# A minibinder on the strands of a bacterial RHS repeat protein

The binder covers a broad surface, made mostly of beta strands, on a bacterial RHS repeat domain-containing protein. Its three helices lie across hydrophobic patches interspersed with arginines and glutamines. All structures and binding effects described here are computed, not measured.

Target sequence: QYDELNRLTQLSDGQNTLSFSYDKVGRLTEQRQWQMNDSGFANSQVISYQYDKNGNRTKLTLPNKDEIRYLYYGSGYLSAIKYNDSLITEISRDKLHQEISRSQGALTSQFKHDALGRLTQQLATLESASKSATTNEHIVRRNYQYDRVGNLTEIEDLRT

Starting binder sequence: MVNMLKLYNKVQKIKSSKEKEEFAEELLDMRVDYDEIAKVKAGGDKKLKKESQDSVPDLIVLIYIVLN

Modelled complex:
């Protein structure tokens, strides 16, 4: 049922209905969910997407109607995200356009890559203002290893 | 492909700071998985590569939402 996964437009189980809309090149533009409640009234939630001429996803509209805007440079390297009109995410990249750091308010992530561009380390630090004994605790600290073919063979969680 | 509606609704139900940090860690792991698919595992499958690339920004948005 390969084609159903690519062109799936609606699913229903009698209480939930999912619908999907696509543009002419097959990119998802809308996902909608209907749920019938005990009173017989349906609740509906929708997300929608917009794209630029290069196929980059530029806008996401959330079920509460808030808008996410994705900002890119070059041919499609994500550099920033806005929630409505507020900048919420900034991404730094190396000269090969690989992500090396990302800030998302109190969360800061750092990434290292090998010479083949494969991810070898992820660090994530959450700056909690609460009762934390130290401000430099990592919520994620992982190393990644690969075989000669390029398959991920090990994830080492260095935090625990 | 990430199901943005499902994850968004899950994020809206999380209340405790511990659960928020745990789900943010889960989302960070999912983002790494999709980045690997886009760079390596998709091979010449341009549709799978594109879907994986599109999922990464959505996961980044969800991480912000769960922590704020």
């Amino acid at each position: 049922q390969y084609d159903e996964l690519n062109r799936l437009t609606q699913l229903s189980d009698g209480q939930n209905t999912l619908s999907f809309s696509y543009d002419k090149v097959g990119r998802l533009t809308e996902q909608r969910q209907w749920q019938m409640n005990d009173s017989g009234f349906a609740n509906s939630q929708v997300i929608s997407y917009q794209y630029d001429k290069n196929g980059n996803r530029t806008k996401l509209t959330l079920p509460n109607k808030d808008e996410i805007r994705y900002l890119y440079y070059g041919s499609g390297y994500l550099s920033a995200i806005k929630y409505n009109d507020s900048l919420i995410t900034e991404i730094s990249r190396d000269k090969l356009h690989q992500e090396i750091s990302r800030s998302q308010g109190a969360l800061t992530s750092q990434f290292k890559h090998d010479a083949l561009g494969r991810l070898t380390q992820q660090l994530a630090t959450l700056e909690s203002a609460s009762k934390s004994a130290t401000t430099n605790e990592h919520i994620v600290r992982r190393n990644y290893q690969y075989d000669r073919v390029g398959n991920l063979t090990e994830i080492e969680d260095l935090r625990t | 492909m990430v199901n943005m509606l499902k994850l968004y609704n899950k994020v809206q139900k999380i209340k405790s700071s511990k659960e928020k940090e745990e789900f943010a860690e889960e989302l960070l792991d999912m983002r790494v998985d999709y980045d690997e698919i886009a760079k390596v595992k998709a091979g010449g499958d341009k549709k799978l590569k594109k879907e994986s690339q599109d999922s990464v920004p959505d996961l980044i948005v969800l991480i912000y939402i769960v922590l704020n």

Substitutions always refer to the binder. Each mutant is compared with the parent sequence, the best design up to that point, and is carried forward only if it improves on it.

## Across the three helices

Q: Does R31P weaken or strengthen association with the target?

A: It is predicted to weaken it. R31, in helix 2, forms a salt bridge with target E99, whereas proline makes no lasting contact. Proline also lacks a backbone hydrogen-bond donor and may distort the helix.

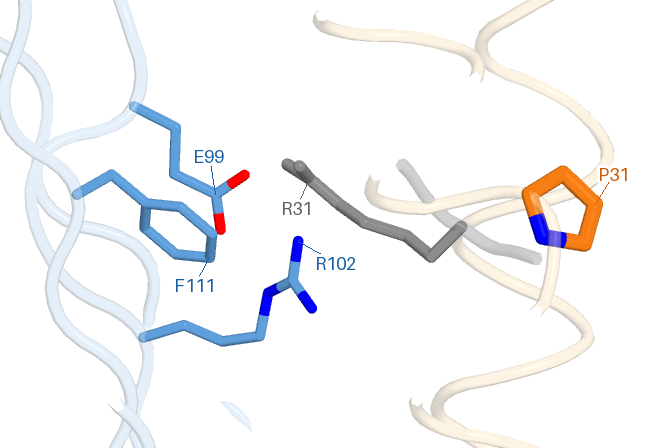
R31P near target E99, R102 and F111, with the old side chain gray, the new one orange and target residues blue. In every panel, a dashed line is a polar contact in that particular model; the text counts only contacts that most of the models share.

Q: Is V40Y/I60H/V61M likely to improve, impair or maintain binding?

A: A severe impairment is predicted. In helix 3, I60 rests against target I81 and R102, and V61 against target I68, Y70 and I81, while V40 in helix 2 only grazes the surface. The mutant cannot be placed reliably. Disrupted hydrophobic packing is plausible, but no single substitution can be blamed.

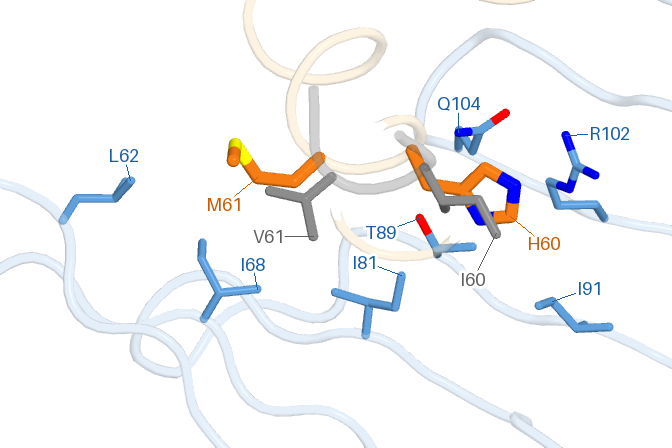
I60H and V61M among target residues including I68, I81, R102 and Q104.

Q: Is Y8M worse at binding than the parent sequence?

A: No, it is predicted to be better, and it becomes the parent sequence. In helix 1, tyrosine touches target L62 and P63, while methionine keeps only L62. Elsewhere, binder L28 and V32 gain contacts with target I139 and V140, so the flexible side chain may let the binder settle differently.

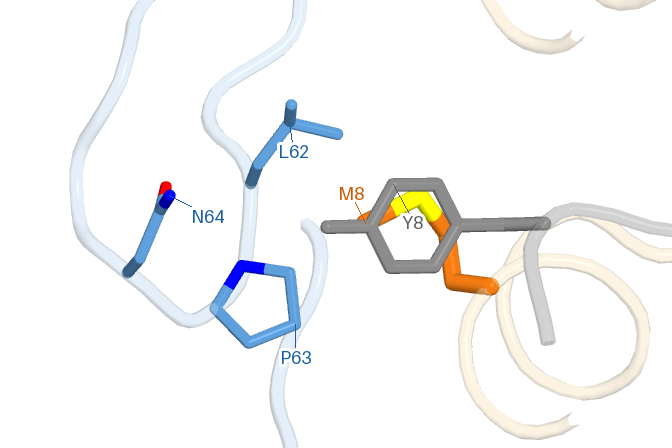
Y8M beside target L62, P63 and N64.

## Helix 2 and its neighbours

Q: Is E36D worth making?

A: Not for binding, as no change is expected. Though shorter, aspartate preserves the salt bridge to target R142 and the hydrogen bond to target Y144. E36 stays.

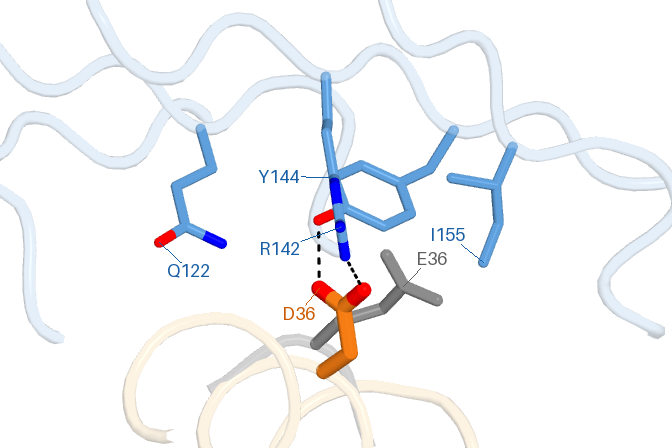
E36D with target Q122, R142, Y144 and I155.

Q: Does K13H/R31W/V40L weaken or strengthen the association?

A: It greatly weakens the modelled association. Position 31, which in this parent sequence hydrogen-bonds to target Q104 and S109, switches to nonpolar contacts with target L107 and A124. Position 40 loses target L119 and Y144, keeping only L152. Either change could matter, while position 13 has no stable contact before or after.

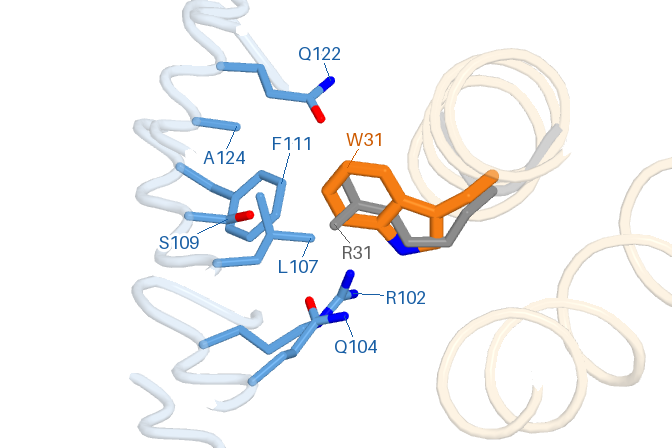
R31W among target residues including Q104, L107, S109 and A124.

Q: Should N3R/K39Q/V40I improve, impair or maintain binding?

A: It is expected to impair it. Binder position 3 loses its hydrogen bond to target Q31, and position 39 trades a salt bridge with target E99 for a hydrogen bond to target H113. Isoleucine keeps valine's partners, which suggests, without proving, that the polar changes are responsible.

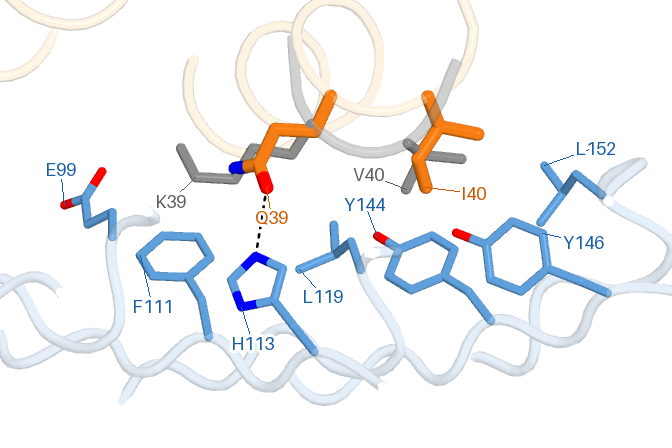
K39Q and V40I near target E99, H113, L119, Y144 and L152.

Q: Does V56F bind less well than the parent sequence?

A: Yes, it is predicted to be far worse. V56, in helix 3, only brushes target R102, and the mutant has no dependable bound arrangement. So slight a contact explains little, though the ring may be too bulky to fit.

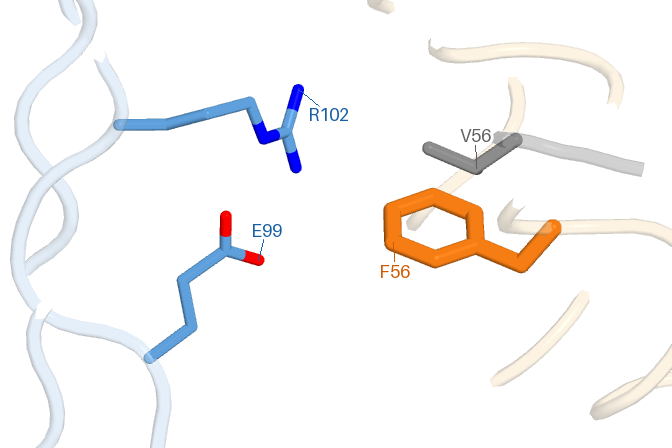
V56F beside target E99 and R102.

Q: Would R31E/K39R/D54R be worthwhile?

A: Probably not, since binding is predicted to fall. Binder E31 pairs with target R102 but sits near the like-charged target E99. Position 39 exchanges its bridge to E99 for a hydrogen bond to the backbone of target G117. Position 54, previously skimming target R57, now meets target R27, Y51 and G55. The whole binder shifts, obscuring individual effects.

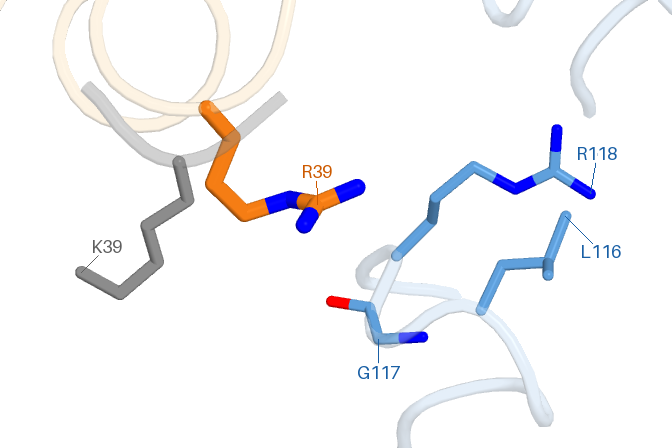
K39R near target L116, G117 and R118, with the old binder overlaid on the new pose.

Q: Does K39S loosen or tighten the association?

A: It loosens it in the prediction. Serine still touches target L119 but loses the salt bridge to target E99 and the contact with target F111. This lone substitution suggests that lysine serves through both its charged tip and its long nonpolar stem.

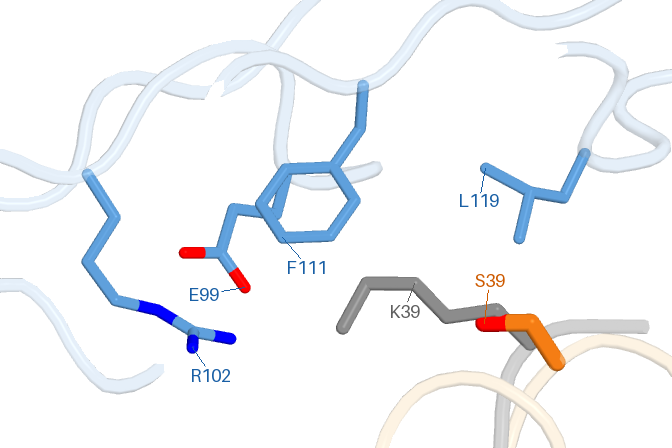
K39S with target E99, R102, F111 and L119.

## Helix 3 and its surroundings

Q: Is N3D/E25K/I63R likely to improve, impair or maintain binding?

A: An improvement is predicted, and all three substitutions join the parent sequence. Position 3 goes from a hydrogen bond to a faint contact with target Q31, and position 25 has no steady partner either way. Unlike isoleucine, R63 just reaches target Q104, L107 and L126. Binder D58 also gains a hydrogen bond to target Y70, but these small changes do not clearly explain the gain.

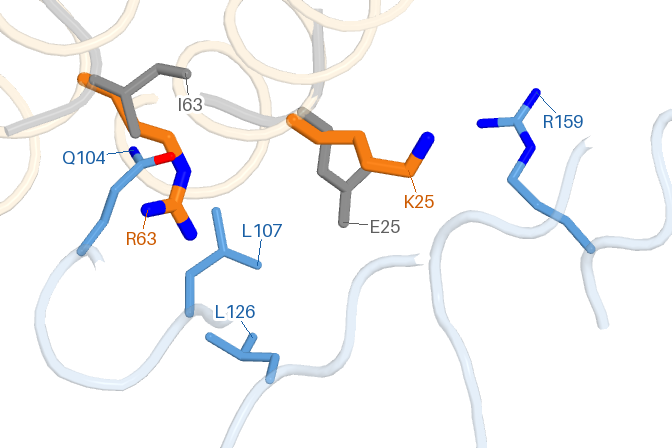
I63R and E25K with target Q104, L107, L126 and R159.

Q: Is P57I a poorer binder than the parent sequence?

A: Yes, its computed binding is worse. Isoleucine keeps proline's contact with target Y70 and adds target L78 and I81. However, hydrogen bonds from binder R31 to target Q122 and from binder D58 to target Y70 disappear, perhaps outweighing the extra packing.

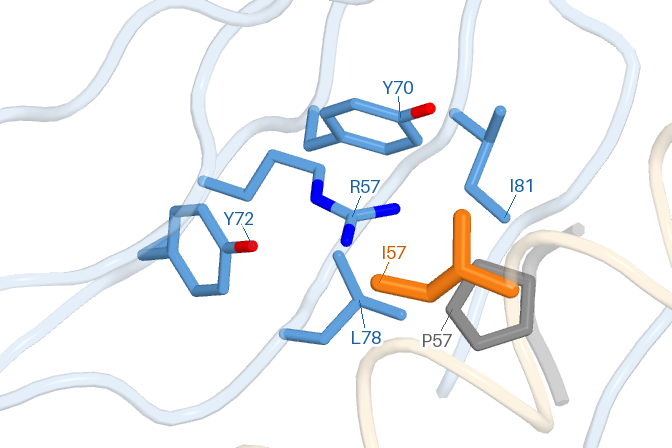
P57I among target R57, Y70, Y72, L78 and I81.

Q: Is P57E worth making?

A: Probably, yes. A gain in binding is predicted, and this mutant becomes the parent sequence. Glutamate lies against target Y70 and L78 and adds a salt bridge to target R57. Binder D58 loses its bond to Y70 here too, so charge pairing plausibly explains the advantage over isoleucine.

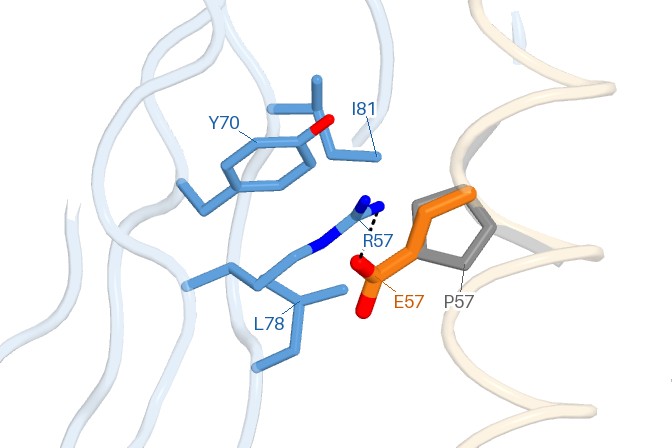
P57E among target R57, Y70, L78 and I81.

Q: Does D35E/V40L/E57I weaken or strengthen the association?

A: It is predicted to weaken it sharply. Position 35 keeps its salt bridge to target R102 but leaves target F111, position 40 loses target Y146 and L152, and position 57 gives up its bridge to target R57. All three losses may contribute.

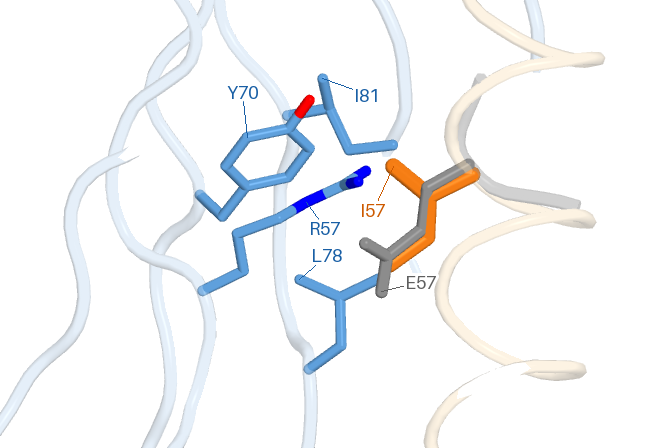
E57I with target R57, Y70, L78 and I81.

## Along the target's strands

Q: Should M4F improve, impair or maintain binding?

A: It is expected to maintain it, so M4 stays. Phenylalanine in helix 1 keeps the contact with target I47 and adds target L62, but binder M8 loses L62. The gain and loss may cancel.

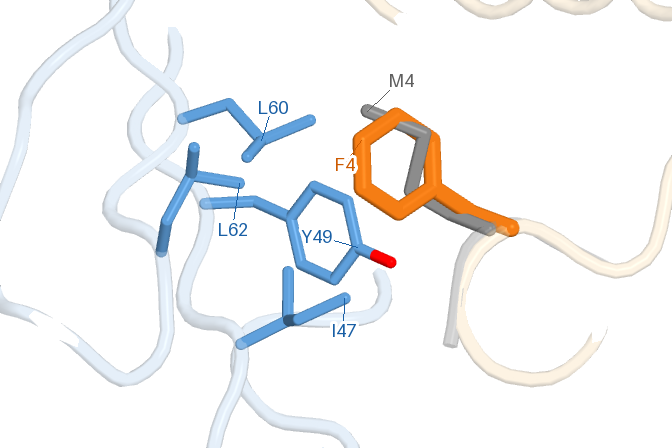
M4F near target I47, Y49, L60 and L62.

Q: Is D54S worse at binding than the parent sequence?

A: No, they are predicted to be comparable, and D54 stays. Serine in helix 3 loses the salt bridge and packing with target R57 but retains the backbone hydrogen bond. Binder E57 and D58 may supply enough negative charge.

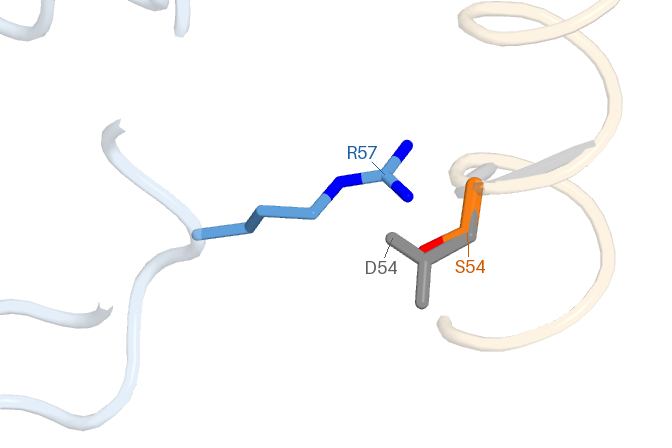
D54S beside target R57.

Q: Would V32S be worthwhile?

A: Not for binding, where no change is expected, so V32 stays. Serine in helix 2 no longer nestles against target Q122 and R142, but it keeps the backbone hydrogen bond to Q122 and the contact with target V140. Valine's extra bulk seems dispensable.

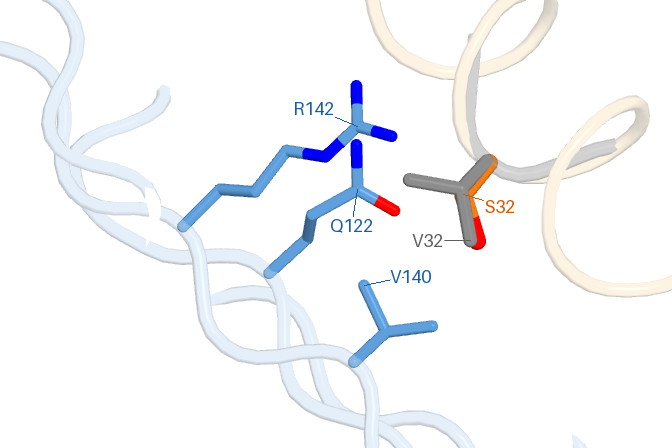
V32S with target Q122, V140 and R142.

Q: Does D58A weaken or strengthen the association?

A: Neither, according to the prediction, and D58 stays. Alanine gives up a salt bridge to target R57, which binder D54 and E57 may already satisfy.

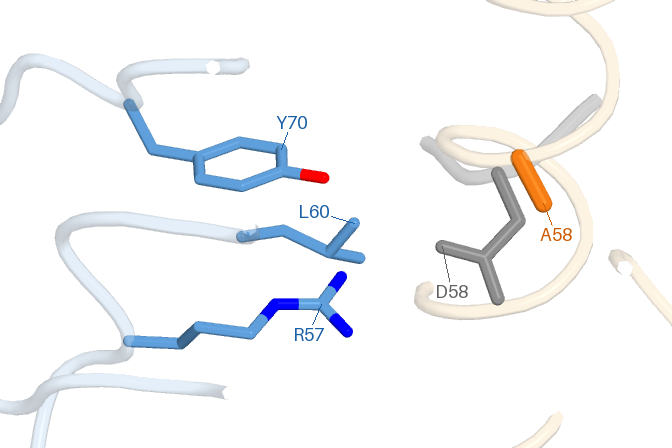
D58A near target R57, L60 and Y70.

## The whole interface

The best design carries N3D/Y8M/E25K/P57E/I63R. It is predicted to bind far better than the starting design, with a confidently modelled interface.

Final binder sequence: MVDMLKLMNKVQKIKSSKEKEEFAKELLDMRVDYDEIAKVKAGGDKKLKKESQDSVEDLIVLRYIVLN

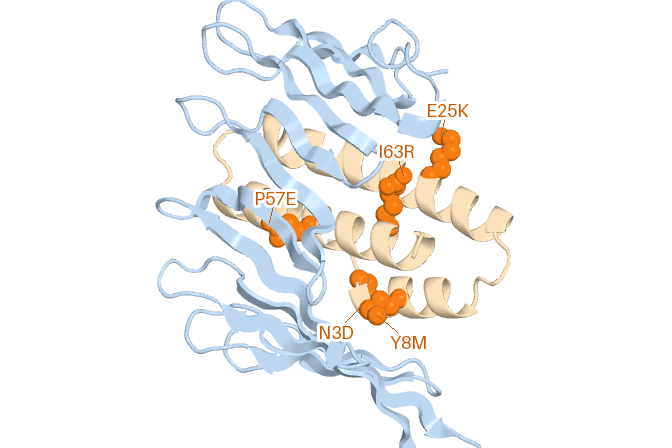
The final complex, with the target pale blue, the binder pale orange and side chains that differ from the start as orange spheres.

On helix 1, the predictions favor methionine over tyrosine at position 8, beside target L62. Nonpolar M4 and L5 cover target I47, and position 4 also accepts phenylalanine.

On helix 2, they favor lysine at 39, reaching target E99 and F111, and either acidic residue at 36, facing target R142. L28 covers a hydrophobic patch, while position 32 tolerates serine. R31 and V40 look best retained: every mutant replacing either fares worse, although only R31P isolates one of those substitutions.

On helix 3, they favor glutamate at 57, which combines packing with a salt bridge to target R57. With it present, either D54 or D58 can be replaced individually. I60, V61, Y64 and I65 cover the hydrophobic patch around target I68, I81, Y83 and I88. Binder D3, K25 and R63 are supported only as a group.

The predictions argue against proline at 31, serine at 39, phenylalanine at 56, isoleucine at 57 and the combination V40Y/I60H/V61M. Overall, they favor side chains matched in size and charge to the local surface over added hydrophobic bulk.